The binder covered a surface of a RING-type domain-containing protein from Rotaria where aromatic and other nonpolar side chains on helices lay beside short strands and loops with exposed backbone groups.

Target sequence: MDLSNPTVRSYYIEFLRCAACSQNFEYENPLYHPITLPKCGHTMCKQCINIMGGQKECPQDQVSFENTPIDQLPTNYPLLMMIYRSSEVNI

Starting minibinder, 93 residues: SEEKEAELLESLIDLVDAVKNDPEKAIQQFSAVLVNAVDLMEEPGLSKREKRIIEKGLDKIIELAEELKKRGINLQPEGVEFAKALAEEIKSQ

The predicted pose of the binder on its target:
């Protein structure tokens, strides 16, 4: 099976993108690592969280995550490793 | 492969445990199940057993996402929609 079905591929592409800036997550640059927001479940890159300043809320649904320290926001390691595997094949 | 099948099954067990005992851990375990399902699905020549495990695994994580949502805990929405699309694709085969 491959992901050539346009509907499946569309959802796959969104799975690989930051909910805030729509940029692809990256393995090699820690600022583009996928960070999963604990309450709403959306995934943002670390850079977008860093530039938010004092307004810690999800850009998709405005659910706050101010009560979670930045260093306790979980990196989505399974997604990160999938991205690593894909980039290594394409390098 | 037997290794990727085992990883999918183990991640499903871990997810079920996390839903019961540590809902924040369930967020990462959901992604692990989904990634493992994709990894297995991308193999050429999937067996009937592998397809059934993938289908059941995807159905299970969709079910658990709904249960957690009732408790105010959201799994990655982009991943939930992706899982639904994958489940439909595997059933069409």
């Amino acid at each position: 099976m491959d992901l050539s079905n346009p509907t499946v591929r569309s959802y796959y592409i969104e799975f690989l993108r930051c909910a805030a800036c729509s940029q692809n997550f990256e393995y090699e640059n820690p600022l583009y690592h996928p960070i999963t927001l604990p309450k709403c479940g959306h995934t943002m890159c670390k850079q977008c969280i860093n530039i938010m300043g004092g307004q810690k809320e999800c850009p998709q649904d405005q659910v706050s995550f101010e009560n979670t320290p930045i260093d306790q926001l979980p990196t989505n390691y399974p997604l990160l490793m999938m991205i690593y595997r894909s980039s290594e094949v394409n390098i | 492969s037997e290794e990727k099948e085992a990883e999918l099954l183990e991640s499903l067990i871990d997810l079920v445990d996390a839903v019961k005992n540590d809902p924040e851990k369930a967020i990462q375990q959901f992604s692990a199940v989904l990634v493992n399902a994709v990894d297995l699905m991308e193999e050429p020549g999937l067996s009937k057993r592998e397809k059934r495990i993938i289908e059941k695994g995807l159905d299970k994580i969709i079910e658990l996402a709904e249960e957690l949502k009732k408790r105010g805990i959201n799994l990655q929405p982009e991943g939930v929609e992706f899982a639904k699309a994958l489940a439909e694709e595997i059933k069409s085969q």

At the start, the binder's helix 2 lay against target F15, P78 and M82, with a salt bridge from binder D39 to target R85. Helix 4 covered target V8, Y11 and Y12, and the loop preceding it ran along target K39 to T43. All complexes described here were models, and all binding outcomes were predictions drawn from them. Each mutant was made from the best design so far and compared with it.

## Mutant 1: N74G

N74G, in the binder's loop, was predicted to be helpful and was kept. Asparagine had hydrogen-bonded to the backbone of target K39 and rested against C40. Glycine gave up the C40 contact and bonded to K39 backbone to backbone. Its conformational freedom may have made that pairing easier.

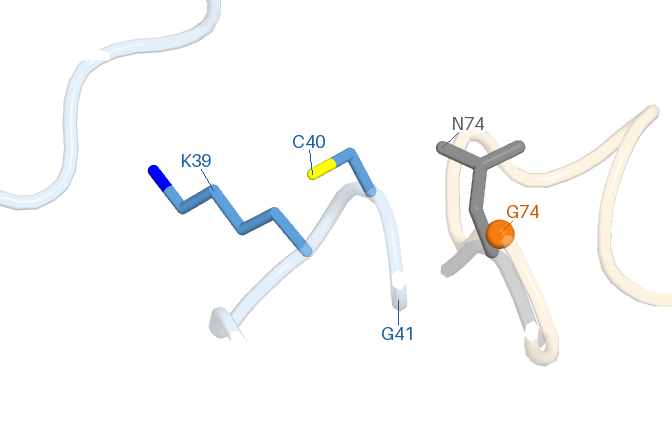
N74G is shown beside target K39, C40 and G41, with the old side chain in gray, the new residue in orange and target residues in blue. Each close-up shows one of several predicted models, with close polar atoms joined by dashes; a bond that most other predictions lack is treated as absent in the text.

## Mutant 2: A85Y

A85Y, in helix 4, brought a predicted loss and was dropped. Alanine had sat against target V8 and Y11, whereas tyrosine touched T7 and Y11, and binder E89 lost its hydrogen bond to target N5. The ring was probably too bulky for a spot where the helices came close.

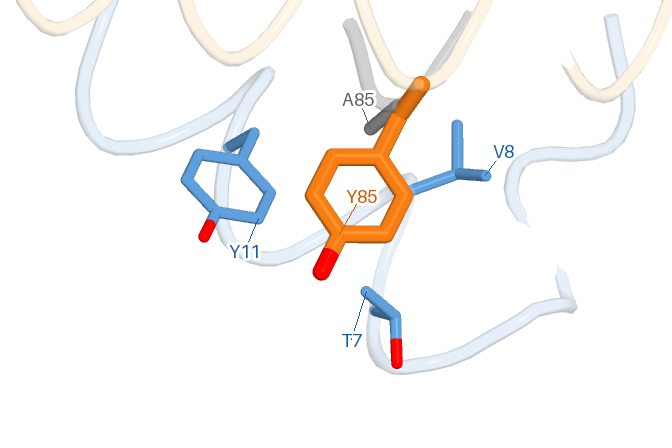
A85Y is shown with target T7, V8 and Y11.

## Mutant 3: A32L/P77L

The pair A32L/P77L was predicted to be harmful, and neither substitution was kept. In helix 2, L32 met target P78 as alanine had. In helix 4, proline had fitted against target G41 and H42, but leucine only grazed H42. Binder S31 and Q76 also lost packing contacts. The effects of the two substitutions could not be separated.

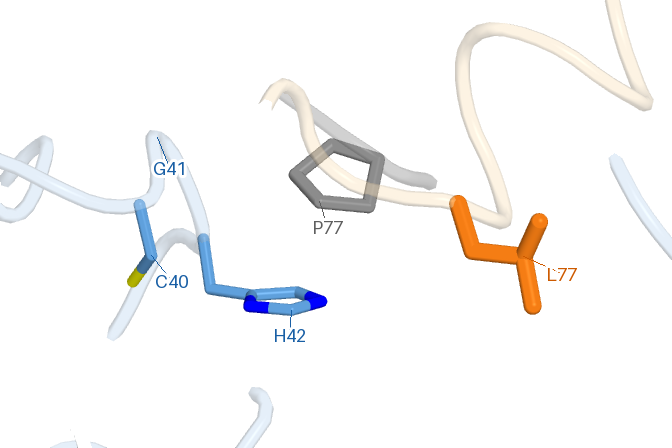
P77L appears beside target C40, G41 and H42.

## Mutant 4: I73K

The loop substitution I73K was predicted to be harmless but offered no gain, so isoleucine stayed. The old side chain had only brushed target K39, and lysine likewise skimmed P38 and K39. Such a peripheral position presumably left the new charge in solvent.

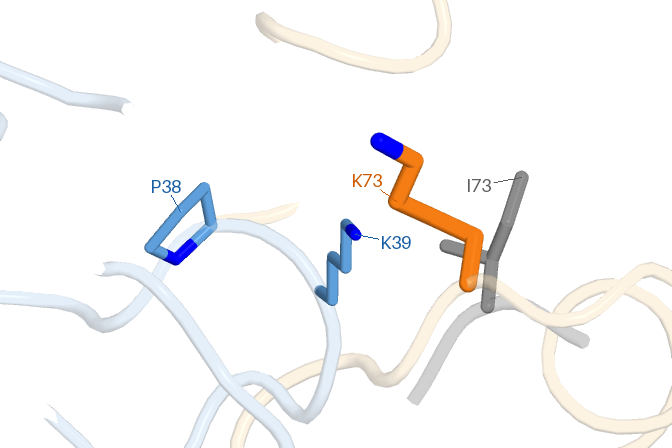
I73K is drawn with target P38 and K39.

## Mutant 5: P77D

A predicted loss followed from P77D, and proline was retained. Aspartate found no lasting contact to replace proline's fit against target G41 and H42, and binder Q28 lost its hydrogen bond to the backbone of target T75. Proline's compact, rigid ring may have helped seat this end of helix 4.

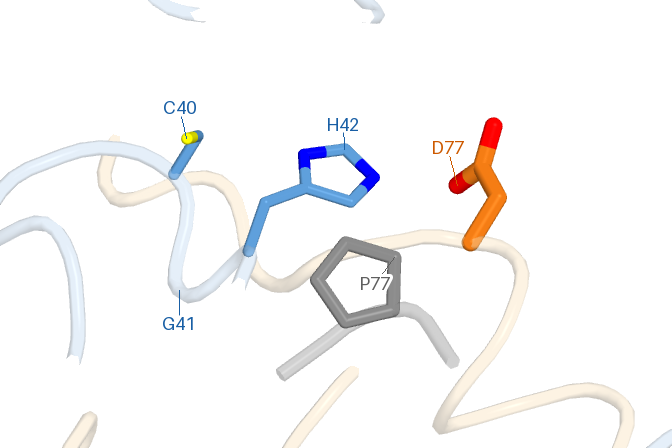
P77D is shown near target C40, G41 and H42.

## Mutant 6: S31M

S31M, in helix 2, was predicted to be very harmful and was discarded. Serine had hydrogen-bonded to target N76 and touched P78. The mutant could not be placed reliably on the target, so its contacts were unknown. One plausible reading was that the long methionine did not fit the space serine had occupied.

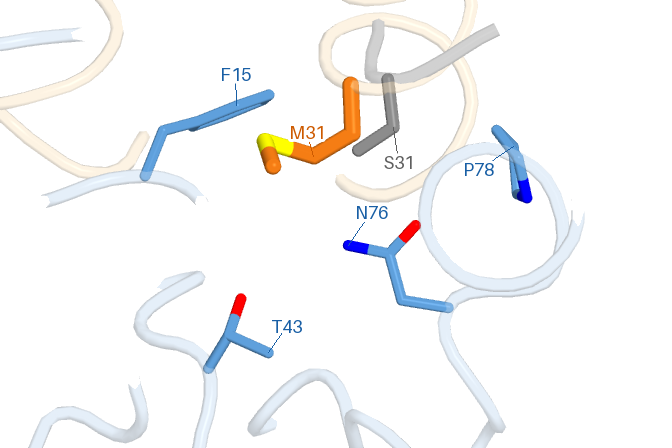
S31M appears with target F15, T43, N76 and P78.

## Mutant 7: S31T

S31T gave a predicted gain and joined N74G in the best design so far. Threonine preserved serine's hydrogen bond to target N76 and its contact with P78, while also packing against F15, N76 and L79. It carries the same hydroxyl plus a methyl group, which apparently filled a small nonpolar space without sacrificing the polar bond.

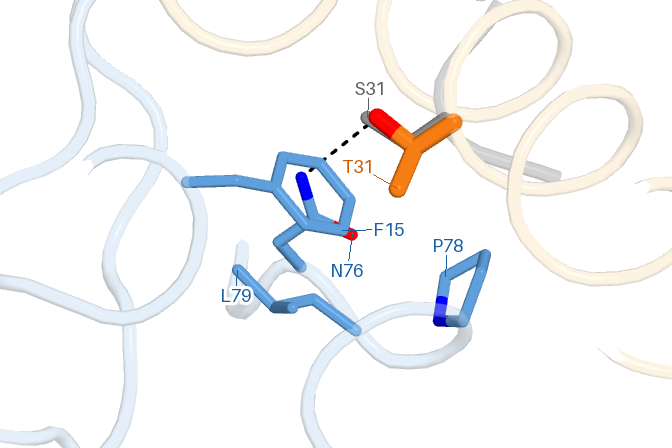
S31T is shown among target F15, N76, P78 and L79.

## Mutant 8: F82L

F82L, in helix 4, produced a large predicted loss and was rejected. Leucine reached the same target residues as phenylalanine, Y11, Y12 and F15, so the partners alone did not explain the result. The smaller aliphatic side chain may have filled this aromatic cluster less well and shifted the binder, consistent with binder T31 losing its hydrogen bond to target N76.

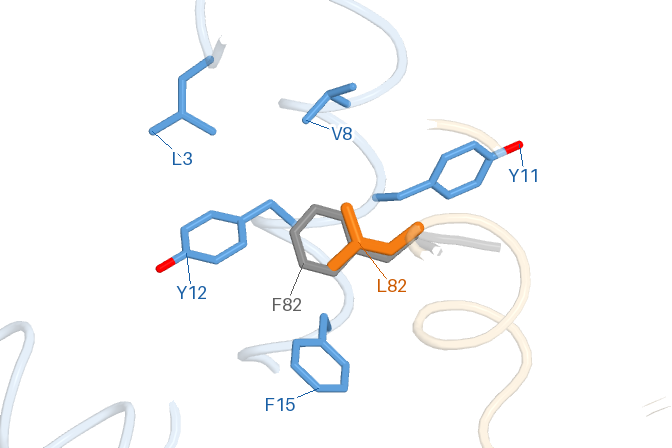
F82L is drawn with target L3, V8, Y11, Y12 and F15.

## Mutant 9: Q28E/G74N

Together, Q28E/G74N were predicted to be harmful and were not carried forward. In helix 2, glutamine had hydrogen-bonded to the backbone of target T75 and Y77. Glutamate, which lacks the amide's hydrogen-bond donor, merely lay against P78. G74N restored the starting contacts with target K39 and C40 in place of the backbone pairing. That reversal of an earlier gain probably contributed, but neither substitution's share was isolated.

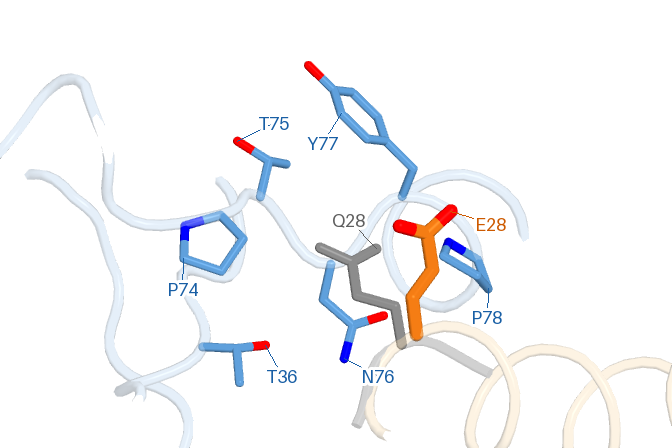
Q28E appears with target T36 and the stretch from P74 to P78.

## Mutant 10: E81A

With E81A in helix 4 came a predicted loss, so glutamate stayed. Both residues touched target Y11, although alanine offers a ring less surface. Nearby, binder P77 lost contact with target G41, and binder E78 lost its contact with target H42 and its hydrogen bond to the T43 backbone. The cost may therefore have been partly indirect.

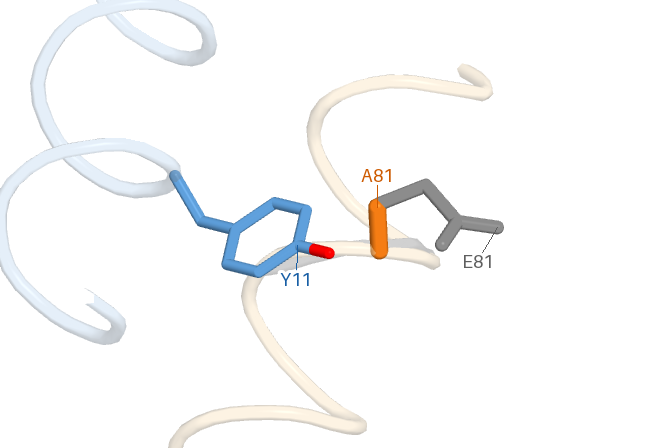
E81A is shown beside target Y11.

## Mutant 11: I27Q

I27Q, in helix 2, was predicted to be helpful and was adopted. Isoleucine had simply leaned on target T36. Glutamine kept that contact, reached P38 and hydrogen-bonded to the backbone of L37 and P38. Its amide seemed suited to exposed main-chain groups that a hydrocarbon could not satisfy. Binder Q76 also gained hydrogen bonds to the backbone of target F15 and G41.

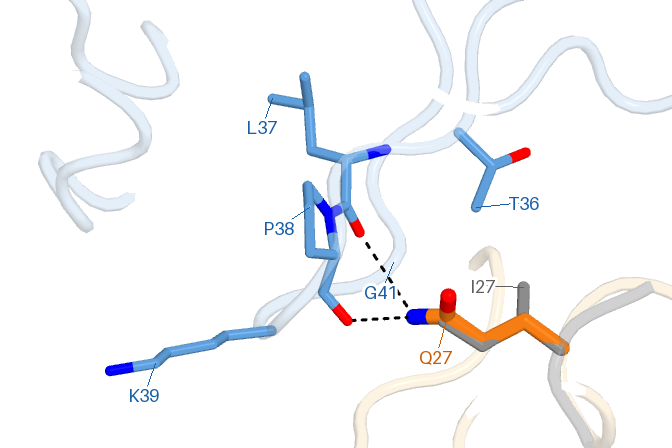
I27Q is drawn with target T36, L37, P38, K39 and G41.

## Mutant 12: Q76L

The loop substitution Q76L caused a large predicted loss and was set aside. Glutamine had packed against target F15 and T43, hydrogen-bonded to the F15 backbone and paired its own backbone with that of G41. Leucine retained only the packing against F15. Despite the aromatic neighbor, this site appeared to need a side chain capable of hydrogen bonding.

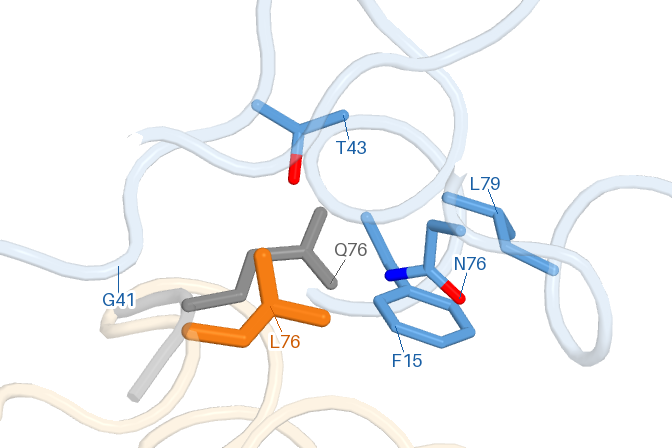
Q76L is shown with target F15, G41, T43, N76 and L79.

## Mutant 13: Q28I

Q28I yielded a predicted gain and entered the best design so far. Glutamine had hydrogen-bonded to the backbone of target T75 and touched N76 and P78. Isoleucine gave up that bond but nestled among T36, P74, N76 and P78. Broader nonpolar packing between the prolines seemingly outweighed both the missing bond and binder Q27's loss of its target T36 contact and P38 hydrogen bond.

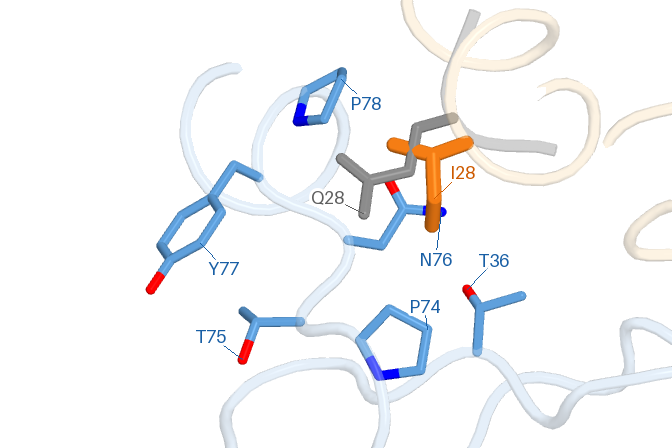
Q28I appears beside target T36 and residues P74 to P78.

## Mutant 14: L34H/Q76L

L34H/Q76L was predicted to be very harmful, and both substitutions were dropped. Binder L34, in helix 2, and Q76 had both lain against target F15, with Q76 also bonding to the target backbone. No dependable arrangement of the mutant complex emerged, leaving the new contacts unknown. Q76L had already caused a large predicted loss alone and may have sufficed here, so L34H could not be judged separately.

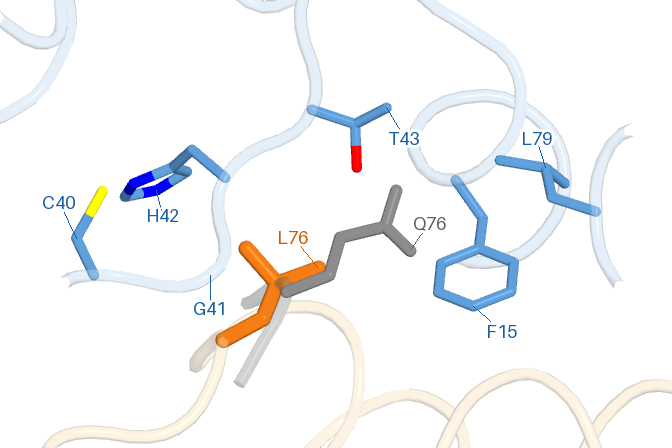
Q76L is drawn with target F15, C40 to T43, and L79.

## Mutant 15: Q76D

Q76D was predicted to be neutral, and glutamine remained. Aspartate kept the packing against target F15 and the backbone pairing with G41, and it replaced the hydrogen bond to F15 with bonds to the backbone and side chain of T43. Set beside leucine, this suggested that the position accepted different polar groups provided they found hydrogen-bond partners.

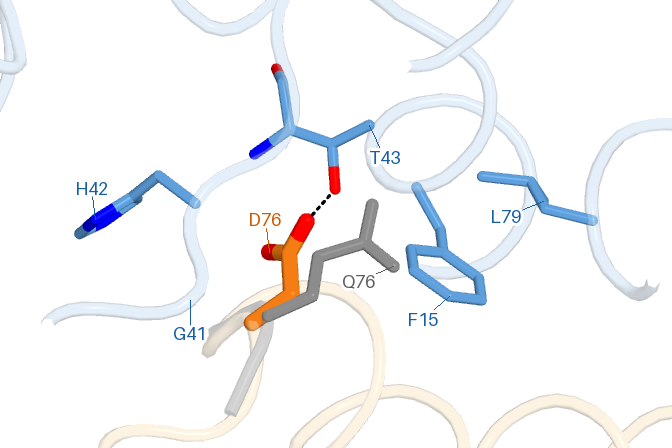
Q76D is shown with target F15, G41, H42, T43 and L79.

## Mutant 16: E42K

The charge reversal E42K, in helix 2, was predicted to be harmless, with no gain, and was not adopted. Glutamate and lysine both rested against target M1, and no other contact changed. The sign of the charge seemed to matter little at this edge of the interface.

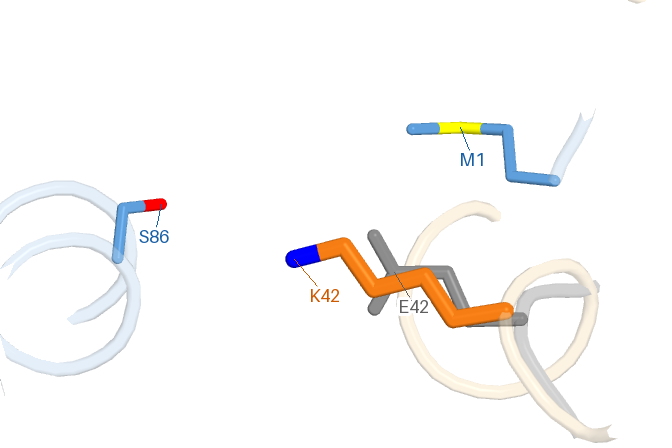
E42K appears with target M1 and S86.

## Mutant 17: L75F/E89H

L75F/E89H brought a predicted gain, and both substitutions were kept. In the loop, phenylalanine made only glancing contact with target C40 and G41, as leucine had. In helix 4, histidine preserved glutamate's hydrogen bond to target N5 and its contact with V8, while removing a negative charge close to D2. Binder Q76 lost its backbone pairing with target G41. Relief of charge repulsion was a plausible explanation, but neither substitution was tested alone.

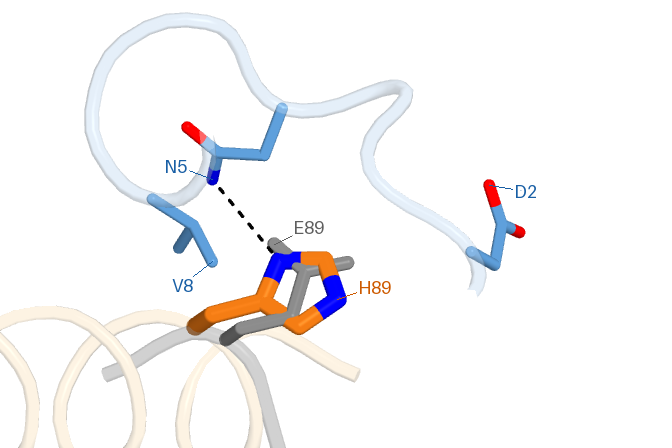
E89H is shown with target D2, N5 and V8.

## What the predictions favored

The best design overall carried I27Q/Q28I/S31T/N74G/L75F/E89H. It showed a large predicted gain over the start, and its interface was modeled with confidence.

Final sequence: SEEKEAELLESLIDLVDAVKNDPEKAQIQFTAVLVNAVDLMEEPGLSKREKRIIEKGLDKIIELAEELKKRGIGFQPEGVEFAKALAEHIKSQ

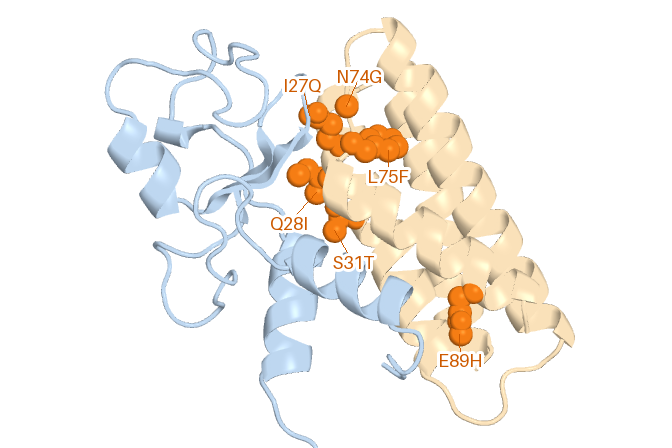
The whole final complex is shown with the target in pale blue, the binder in pale orange and the side chains that differ from the start as orange spheres.

Along the binder's helix 2, the predictions favored glutamine at 27 to bond with the target backbone around L37, a branched nonpolar residue at 28 to pack between target P74 and P78, and threonine at 31 to combine a hydrogen bond to target N76 with close packing. Binder L34, V35 and the D39 salt bridge remained in the interface, although none was tested alone.

In the binder's loop, they favored glycine at 74 and a hydrogen-bonding residue, glutamine or aspartate, at 76. In helix 4, they favored proline at 77, glutamate over alanine at 81, an aromatic ring at 82 against target Y11, Y12 and F15, and a small residue at 85. Histidine at 89 was supported only in combination with phenylalanine at 75, while binder positions 73 and 42 tolerated lysine.

The choices predicted to be most harmful were a long side chain at binder position 31 and leucine at 76 or 82, followed by bulk at 85, aspartate at 77 and alanine at 81. Overall, the models favored closely fitted side chains over the target's nonpolar surface and hydrogen-bond partners along its exposed strand and loop backbone from L37 to T43.